# Refining a nanobody against ribonuclease H

The target is ribonuclease H, or possibly one domain of it: MSSACVQRGTTRGACRRAHRAVCELRPDPGAVTATVIAYTDGACSGNPGAGAWAYRLEWPDGTVDEAVGGDVQTTNNREELKAVREALRAVRARVGVDSSWRIVVRTDSMGVINWLTGAWKRKKNLDLYPEIDALVDPRVRFEYVRGHSGEPGNERVDLLAVEETQRMVGARTASGGEP

The starting binder is a 126-residue nanobody: QVQLQESGGGLVMTGGSLRLSCAVSGRTSSVKATAWFRQAPGKEREFVSGMVLKVNFVYSADSVKDRFTISRDKTKNTVYLQMNSLKPEDTAVYYCAALEKFDMKYFEKESAYDYWGQGTQVTVSS

This is the structural model for those sequences.
Amino acid sequence: MSSACVQRGTTRGACRRAHRAVCELRPDPGAVTATVIAYTDGACSGNPGAGAWAYRLEWPDGTVDEAVGGDVQTTNNREELKAVREALRAVRARVGVDSSWRIVVRTDSMGVINWLTGAWKRKKNLDLYPEIDALVDPRVRFEYVRGHSGEPGNERVDLLAVEETQRMVGARTASGGEP
Amino acid sequence: QVQLQESGGGLVMTGGSLRLSCAVSGRTSSVKATAWFRQAPGKEREFVSGMVLKVNFVYSADSVKDRFTISRDKTKNTVYLQMNSLKPEDTAVYYCAALEKFDMKYFEKESAYDYWGQGTQVTVSS
């Protein structure tokens, strides 16, 4: 059980170190940037059908954060967009608006690229775009990666999305379609 | 009505670095994306790296994606290609290109590009 650092009455040097060293050590040199890589993917069984989104964040300190979320009735394109939204939410939660960060979002979805750049008119999933547009600030850069091309981060999020989609299919069938 | 002028080419040793610049002038508001292509002697011109301006989107060919970085200085209307860890096979004439209608499906195709620079030579020696 991972109760290594209890927030109440912290006595470990790690908690002390975070409290003091970070606050007082040095001014930000201004020239140093840090980059987080966000891999995103969505999957759907049938289209529409059960599906899921996934992301993998690779932080400069070597930390990796992964997340998934399932939907019992969705589309592949919707999950691709949700993956981007959720990845950017998670990055924002950690780095706020700190302009010294760079955020790279990698997707294998031509649709995500074309809808976010304006190459294609947005006709569906209109509820998602206001927040995505607000999260896409000057620190964010999108990169396209070919699906199933051997890119490990992309292959990992594909697996996560497919596995969660399979769980959603199973849950839908077992409960008689009521999530 | 859009003009592109490349600069920064030259001779560099294997493993070295070089930064290419592409100055974009004229009706710059019509440009949706820019890219670098290259043509080695005896080869067809191939896509290297490109970017879209509205949403900071970048895409690079597999052969260079870990070594080359495209970027832009919006205040100067200039696009850059930072080339690191250069290899002899990177020897080519590098062309800057721009397009007015972006679609990811056609982004790597030279026929999608409306405007072209004259090219700048990059030579990587051993």
């Amino acid at each position: 059980m991972s109760s290594a650092c209890v927030q109440r009455g912290t006595t470990r040097g790690a908690c002390r170190r975070a409290h003091r060293a970070v606050c007082e050590l040095r001014p930000d040199p201004g020239a140093v940037t840090a980059t987080v890589i966000a891999y995103t993917d969505g999957a759907c069984s049938g289209n529409p059908g059960a599906g899921a989104w996934a992301y993998r964040l690779e932080w400069p300190d070597g930390t990796v954060d992964e997340a998934v979320g399932g939907d019992v009735q969705t589309t592949n394109n919707r999950e691709e967009l949700k993956a981007v939204r959720e990845a950017l939410r998670a990055v924002r939660a950690r780095v706020g608006v700190d302009s010294s960060w760079r955020i790279v979002v990698r997707t294998d979805s031509m649709g995500v690229i074309n809808w976010l750049t304006g190459a294609w008119k947005r006709k569906k999933n209109l509820d998602l775009y206001p927040e995505i547009d607000a999260l896409v600030d000057p620190r964010v850069r999108f990169e396209y990666v070919r699906g199933h091309s051997g890119e490990p981060g992309n292959e990992r999020v594909d697996l996560l999305a497919v596995e969660e989609t399979q769980r959603m299919v199973g849950a839908r069938t077992a409960s008689g379609g009521e999530p | 009505q859009v003009q592109l002028q490349e600069s920064g080419g030259g001779l560099v040793m294997t493993g070295g670095s070089l930064r290419l610049s592409c100055a974009v002038s004229g009706r710059t508001s019509s440009v949706k994306a820019t890219a670098w292509f290259r043509q080695a002697p005896g080869k067809e011109r191939e896509f290297v790296s490109g970017m879209v301006l509205k949403v900071n989107f970048v895409y690079s060919a597999d052969s260079v994606k870990d070594r080359f970085t495209i970027s832009r200085d919006k205040t100067k209307n200039t696009v850059y290609l930072q080339m690191n860890s250069l290899k002899p096979e990177d020897t080519a004439v590098y062309y800057c290109a721009a397009l007015e209608k972006f679609d990811m499906k056609y982004f790597e195709k030279e026929s999608a590009y409306d405007y072209w620079g004259q090219g700048t030579q990059v030579t990587v020696s051993s």

The site spans a helical patch (target Met110, Ile113, Asn114, Thr117), a strand (Arg141 to Tyr144) and loop residues including Trp120 and Arg146. The binder's CDR2 loop pairs with the strand, while CDR3 covers the helical patch. Numbering is sequential along each chain, not an antibody scheme; residues named here belong to the binder up to 108 and to the target from 110 onward.

None of these binders has been made or tested, so all structures and binding effects are predictions. Each round changes the best design so far, called the incumbent.

## Round 1: Phe57→Trp and Met104→Phe

Problem: What do bulkier side chains in CDR2 and CDR3 do?

Solution: The variant ranks far lower. Binder Phe57 and Met104 both lie against target Ile113 and Tyr144, so larger rings may crowd each other. No reliable binding geometry emerges, and neither change can be blamed alone.

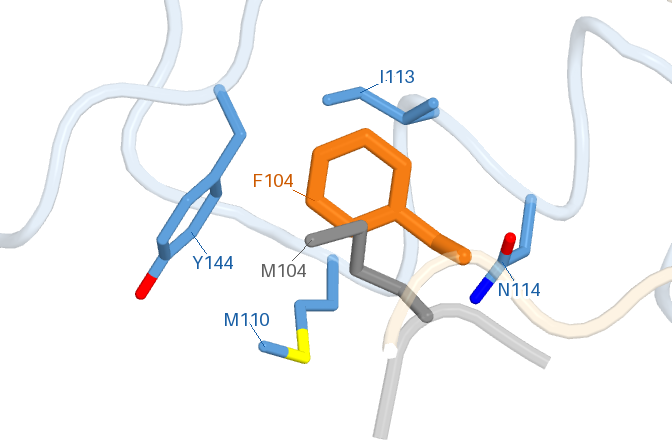
Met104→Phe, old side chain gray and new orange, with target Met110, Ile113, Asn114 and Tyr144 in blue. Only one of the repeated predictions is pictured each time, with dashes for its possible hydrogen bonds; only those that persist from model to model count as bonds in the text.

## Round 2: Phe57→Tyr

Problem: What if this CDR2 ring gains only a hydroxyl?

Solution: The modelled interaction gets weaker. Phe57 nestles against target Ile113 and Phe142 to Tyr144, where burying a polar group may be costly, though tyrosine's placement is uncertain.

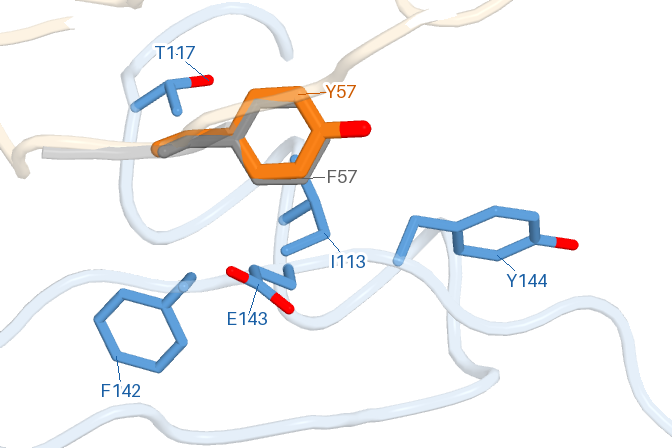
Phe57→Tyr beside target Ile113, Phe142, Glu143 and Tyr144.

## Round 3: Asp103→Ser

Problem: How does a small, neutral residue fare here in CDR3?

Solution: It is expected to reduce affinity sharply. Asp103 hydrogen-bonds to target Asn114 and Trp120. Serine is probably too short to bridge them, and the variant finds no convincing fit.

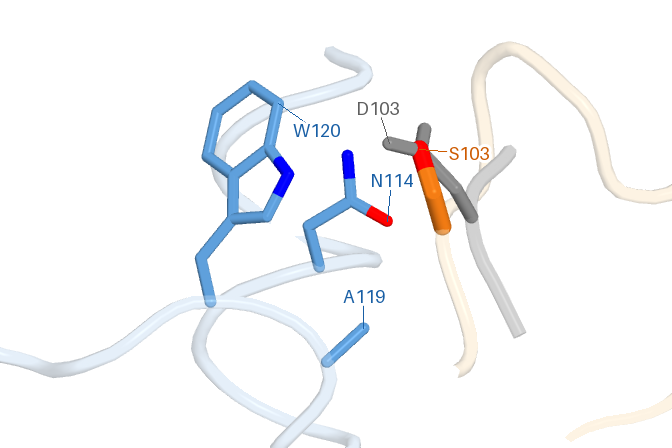
Asp103→Ser near target Asn114, Ala119 and Trp120.

## Round 4: Phe57→Leu and Met104→Phe

Problem: What if CDR2 loses a ring while CDR3 gains one?

Solution: The pair is predicted to destabilize the complex greatly. Packing around target Ile113 and Tyr144 can no longer be modelled reliably. Phe104, shared with round 1, is a suspect but is not isolated.

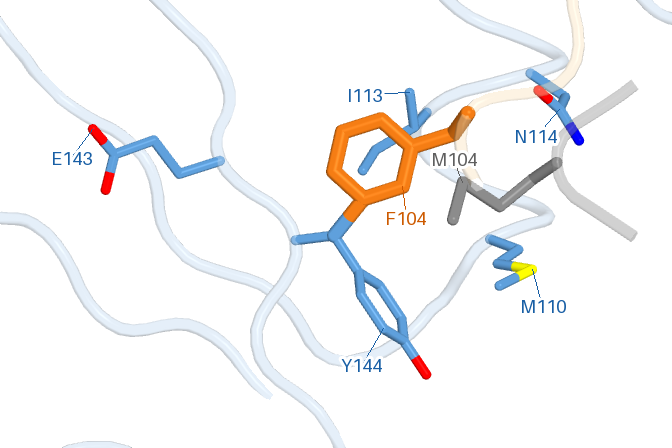
Met104→Phe among target Met110, Ile113, Asn114 and Tyr144.

## Round 5: Phe102→Leu

Problem: How does leucine compare with this CDR3 ring?

Solution: It is far inferior by the score. Phe102 covers target Ile113, Thr117 and Ala119, a surface leucine may be too small to span. The new contacts are uncertain.

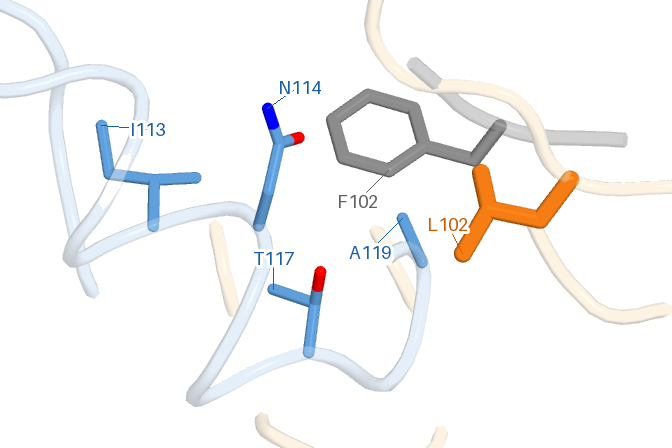
Phe102→Leu with target Ile113, Thr117 and Ala119.

## Round 6: Tyr59→His and Lys105→Arg

Problem: What follows from a smaller CDR2 ring and a different CDR3 cation?

Solution: The modelled interaction gets much stronger, and this variant becomes the incumbent. His59 keeps tyrosine's contact with target Tyr144. Whereas Lys105 only grazes Met110, Arg105 rests on Trp120, plausibly because its flat, charged tip suits an aromatic ring. Either change could contribute.

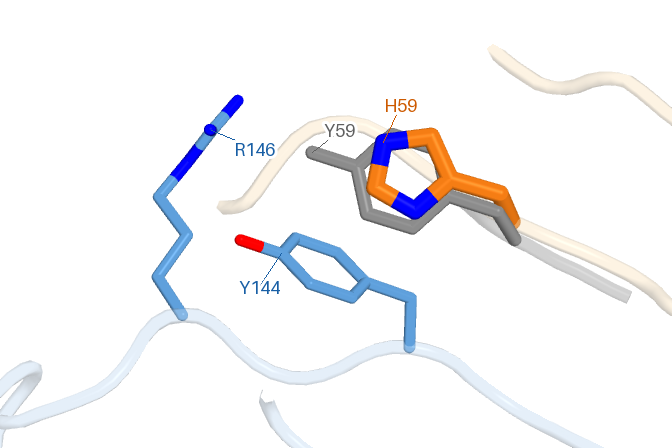
Tyr59→His beside target Tyr144 and Arg146.

## Round 7: Phe102→Leu

Problem: How does this change fare alongside His59 and Arg105?

Solution: It again ranks far lower, with no dependable placement. The ring's broad contact with target Ile113, Thr117 and Ala119 appears to matter in both backgrounds.

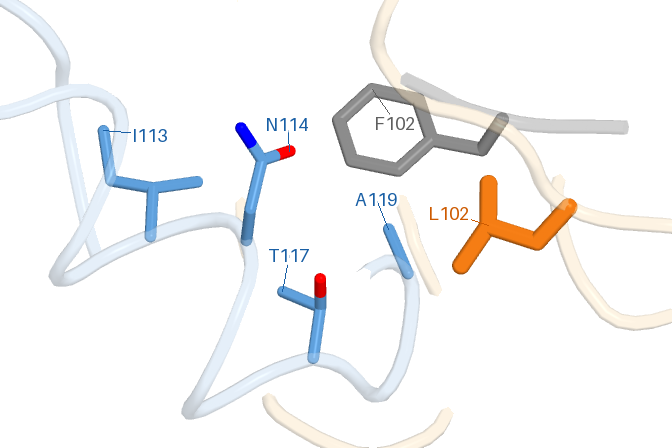
Phe102→Leu near target Ile113, Asn114, Thr117 and Ala119.

## Round 8: Ser29→Asp and His59→Tyr

Problem: What if CDR1 gains an acid and tyrosine returns to CDR2?

Solution: Together they are expected to reduce affinity. Position 29 makes no lasting target contact either way. Tyr59 retains the packing on Tyr144 and adds a hydrogen bond to Arg146, so the contacts do not explain the loss.

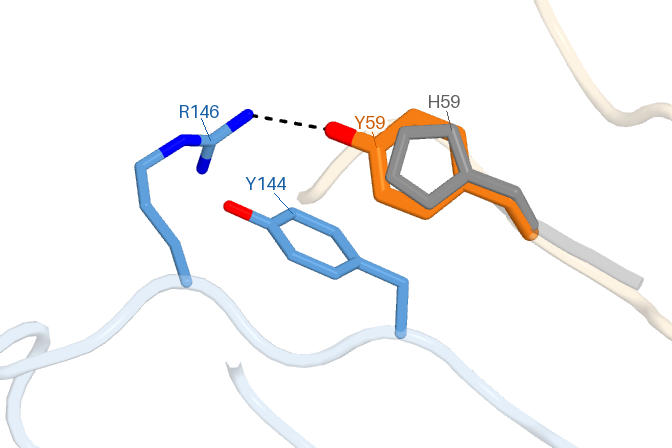
His59→Tyr with target Tyr144 and Arg146.

## Round 9: Asp103→Lys and Glu108→Tyr

Problem: What happens when these CDR3 acids are replaced?

Solution: The modelled interaction gets much weaker, and its geometry becomes unclear. Lysine cannot accept Asp103's hydrogen bonds from target Asn114 and Trp120, nor can tyrosine reproduce Glu108's salt bridge with Arg146. Either loss might be responsible.

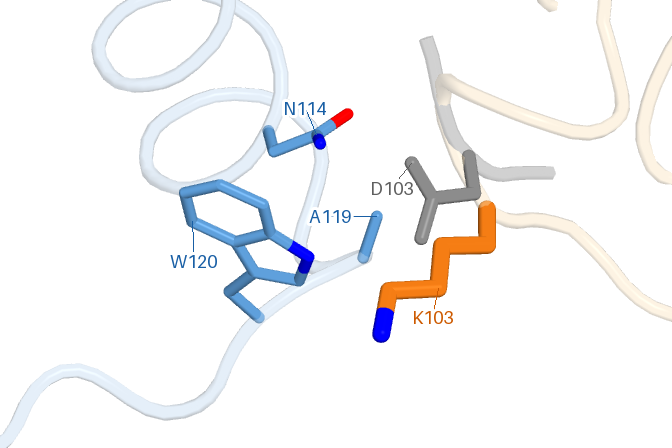
Asp103→Lys, overlaid on the incumbent's pose, with target Asn114, Ala119 and Trp120.

## Round 10: Ser29→Asp and Phe57→Leu

Problem: How does the CDR1 acid combine with leucine in CDR2?

Solution: The pair ranks higher, and both changes carry forward. Asp29 still has no steady partner. Leu57 keeps target Ile113 and Phe142 but gives up Glu143 and Tyr144, while binder Lys54 now reaches Thr117 and Val55 reaches Leu116. The smaller side chain may let CDR2 settle differently, although its effect is not isolated.

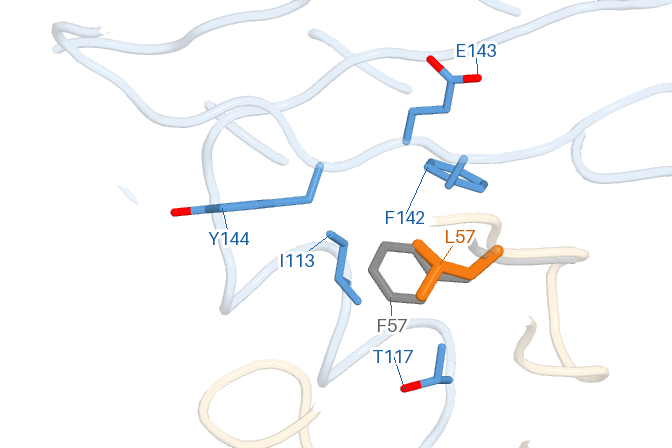
Phe57→Leu among target Ile113, Phe142, Glu143 and Tyr144.

## Round 11: Asn56→Ser and Glu108→Tyr

Problem: What about a shorter polar residue in CDR2 and a ring in CDR3?

Solution: This variant is far inferior by the score. Ser56 still touches target Arg141, but Asn56's hydrogen bond to the Val140 backbone is gone, as is Glu108's salt bridge with Arg146. A backbone bond from Ser56 to Phe142 and packing of binder Val52 on Thr117 apparently cannot compensate.

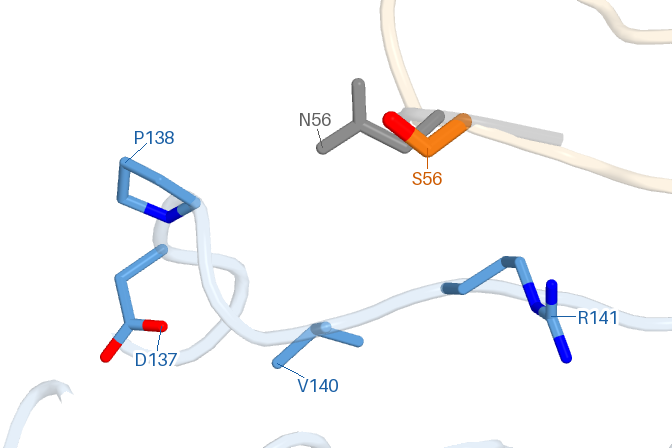
Asn56→Ser near target Pro138, Val140 and Arg141.

## Round 12: His59→Phe and Arg105→Ile

Problem: What if both positions become nonpolar?

Solution: A large drop in affinity is predicted, with no trustworthy pose. In the incumbent, His59 meets target Tyr144, and Arg105 lies along Met110 and Trp120. Isoleucine may lack the reach, though Phe59 could also contribute.

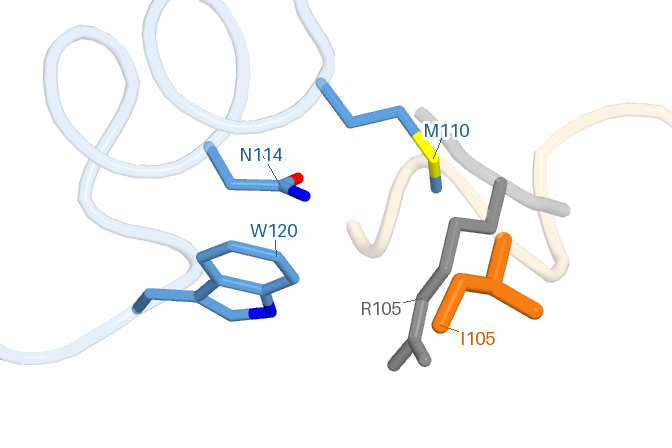
Arg105→Ile beside target Met110, Asn114 and Trp120.

## Round 13: Glu108→Asp

Problem: What does shortening this CDR3 acid do?

Solution: It is predicted to destabilize the complex. Asp108 keeps the charge but loses the salt bridge with target Arg146, suggesting that length matters. Binder Asn56 also loses its hydrogen bond to Val140.

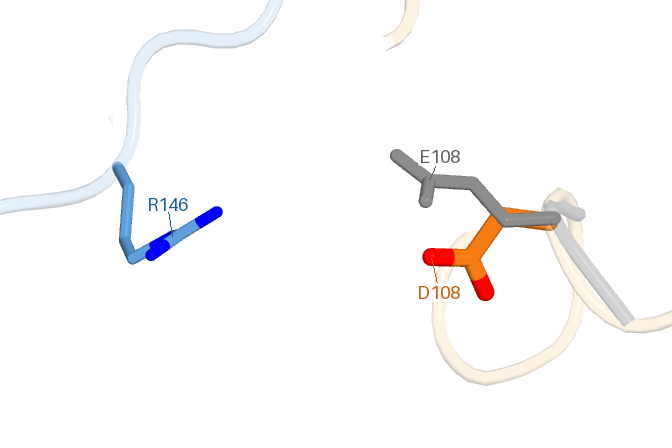
Glu108→Asp with target Arg146.

## Round 14: His59→Tyr and Arg105→Pro

Problem: How does tyrosine in CDR2 pair with proline in CDR3?

Solution: The combination ranks far lower and cannot be placed reliably. Proline probably forfeits arginine's packing on target Met110 and Trp120, but the change beside Tyr144 may share the blame.

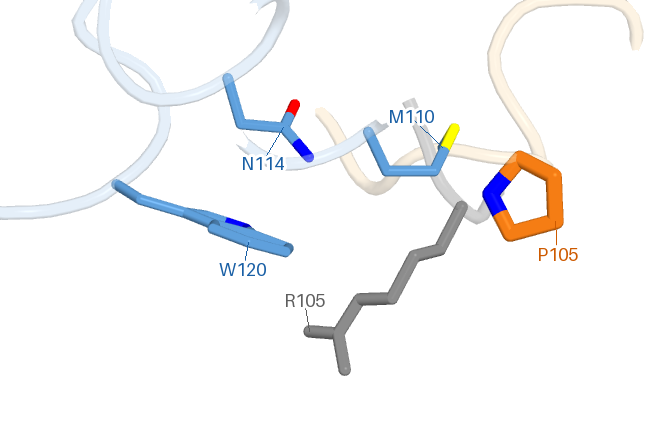
Arg105→Pro near target Met110, Asn114 and Trp120.

## Round 15: Asp103→Lys

Problem: What does this charge reversal do alone?

Solution: It is expected to reduce affinity greatly, leaving the pose unresolved. With round 3, this suggests that target Asn114 and Trp120 favor a well-placed hydrogen-bond acceptor such as aspartate.

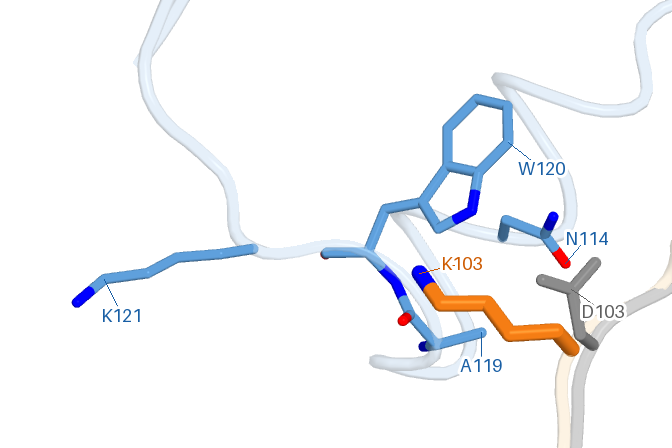
Asp103→Lys, overlaid on the incumbent's pose, with target Asn114, Trp120 and Lys121.

## Round 16: Val55→Ile

Problem: What does an extra carbon do at this CDR2 position?

Solution: It is predicted to stabilize the complex, and Ile55 joins the incumbent. It keeps valine's contacts with target Leu116, Val136 and Phe142, adding Thr117 and a backbone hydrogen bond with Phe142. Isoleucine probably fills this largely hydrophobic patch more completely.

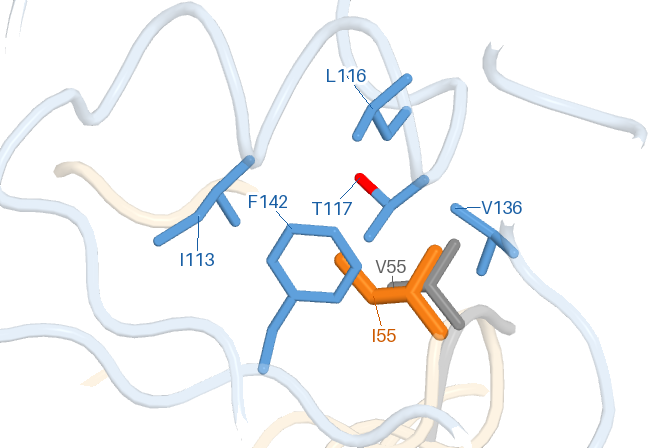
Val55→Ile among target Leu116, Thr117, Val136 and Phe142.

## Round 17: Asn56→Thr

Problem: How does a branched alcohol compare with this CDR2 amide?

Solution: The modelled interaction weakens. Thr56 keeps its contacts with target Arg141 and Phe142 but, like serine, seems too short to bond with the Val140 backbone. Binder Lys54 also loses Thr117, and Ile55 its backbone bond with Phe142.

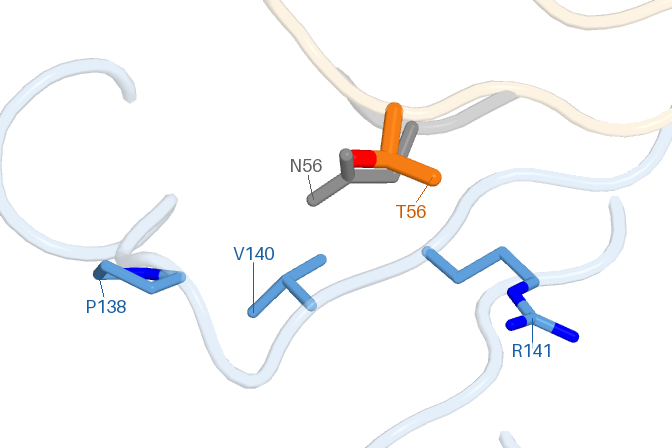
Asn56→Thr beside target Pro138, Val140 and Arg141.

## Round 18: Arg105→Pro

Problem: What does proline do here with His59 retained?

Solution: It is far inferior by the score, with no credible binding geometry. Proline cannot match arginine's reach across target Met110 and Trp120, and may also distort CDR3.

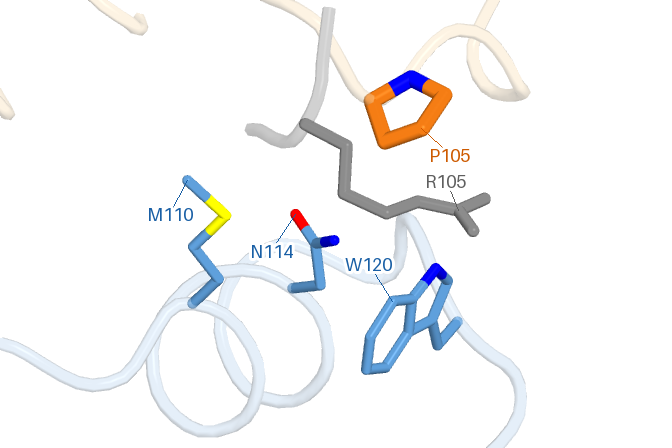
Arg105→Pro, overlaid on the incumbent's pose, with target Met110, Asn114 and Trp120.

## What this target wants

The best design, from round 16, ranks far higher than the start and has a confidently predicted interface. It carries Ser29→Asp, Val55→Ile, Phe57→Leu, Tyr59→His and Lys105→Arg.

Final sequence: QVQLQESGGGLVMTGGSLRLSCAVSGRTDSVKATAWFRQAPGKEREFVSGMVLKINLVHSADSVKDRFTISRDKTKNTVYLQMNSLKPEDTAVYYCAALEKFDMRYFEKESAYDYWGQGTQVTVSS

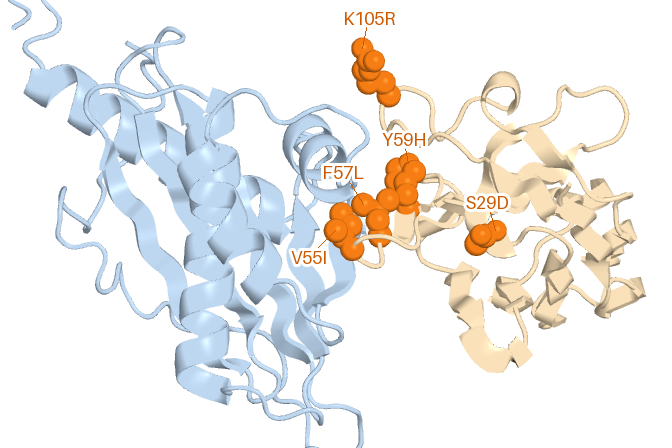
The final complex, target pale blue and binder pale orange, with side chains that differ from the start as orange spheres.

In CDR2, the predictions favor backbone pairing with target Phe142, supported by hydrophobic Ile55 and an Asn56 amide that reaches Val140. Leu57 against Ile113 and His59 against Tyr144 suit the final model, although each arrives with another change.

In CDR3, they favor aromatic Phe102 over the helix, Asp103 bonding to Asn114 and Trp120, long Arg105 along Met110 and Trp120, and Glu108 reaching Arg146, which framework Asp62 also engages. Flexible Met104 seems worth keeping, though it is only replaced in paired changes.

The predictions argue against tyrosine at 57, leucine at 102, serine or lysine at 103, proline at 105 and shorter side chains at 56 or 108. More tentatively, they also discourage added aromatic bulk at 57 and 104.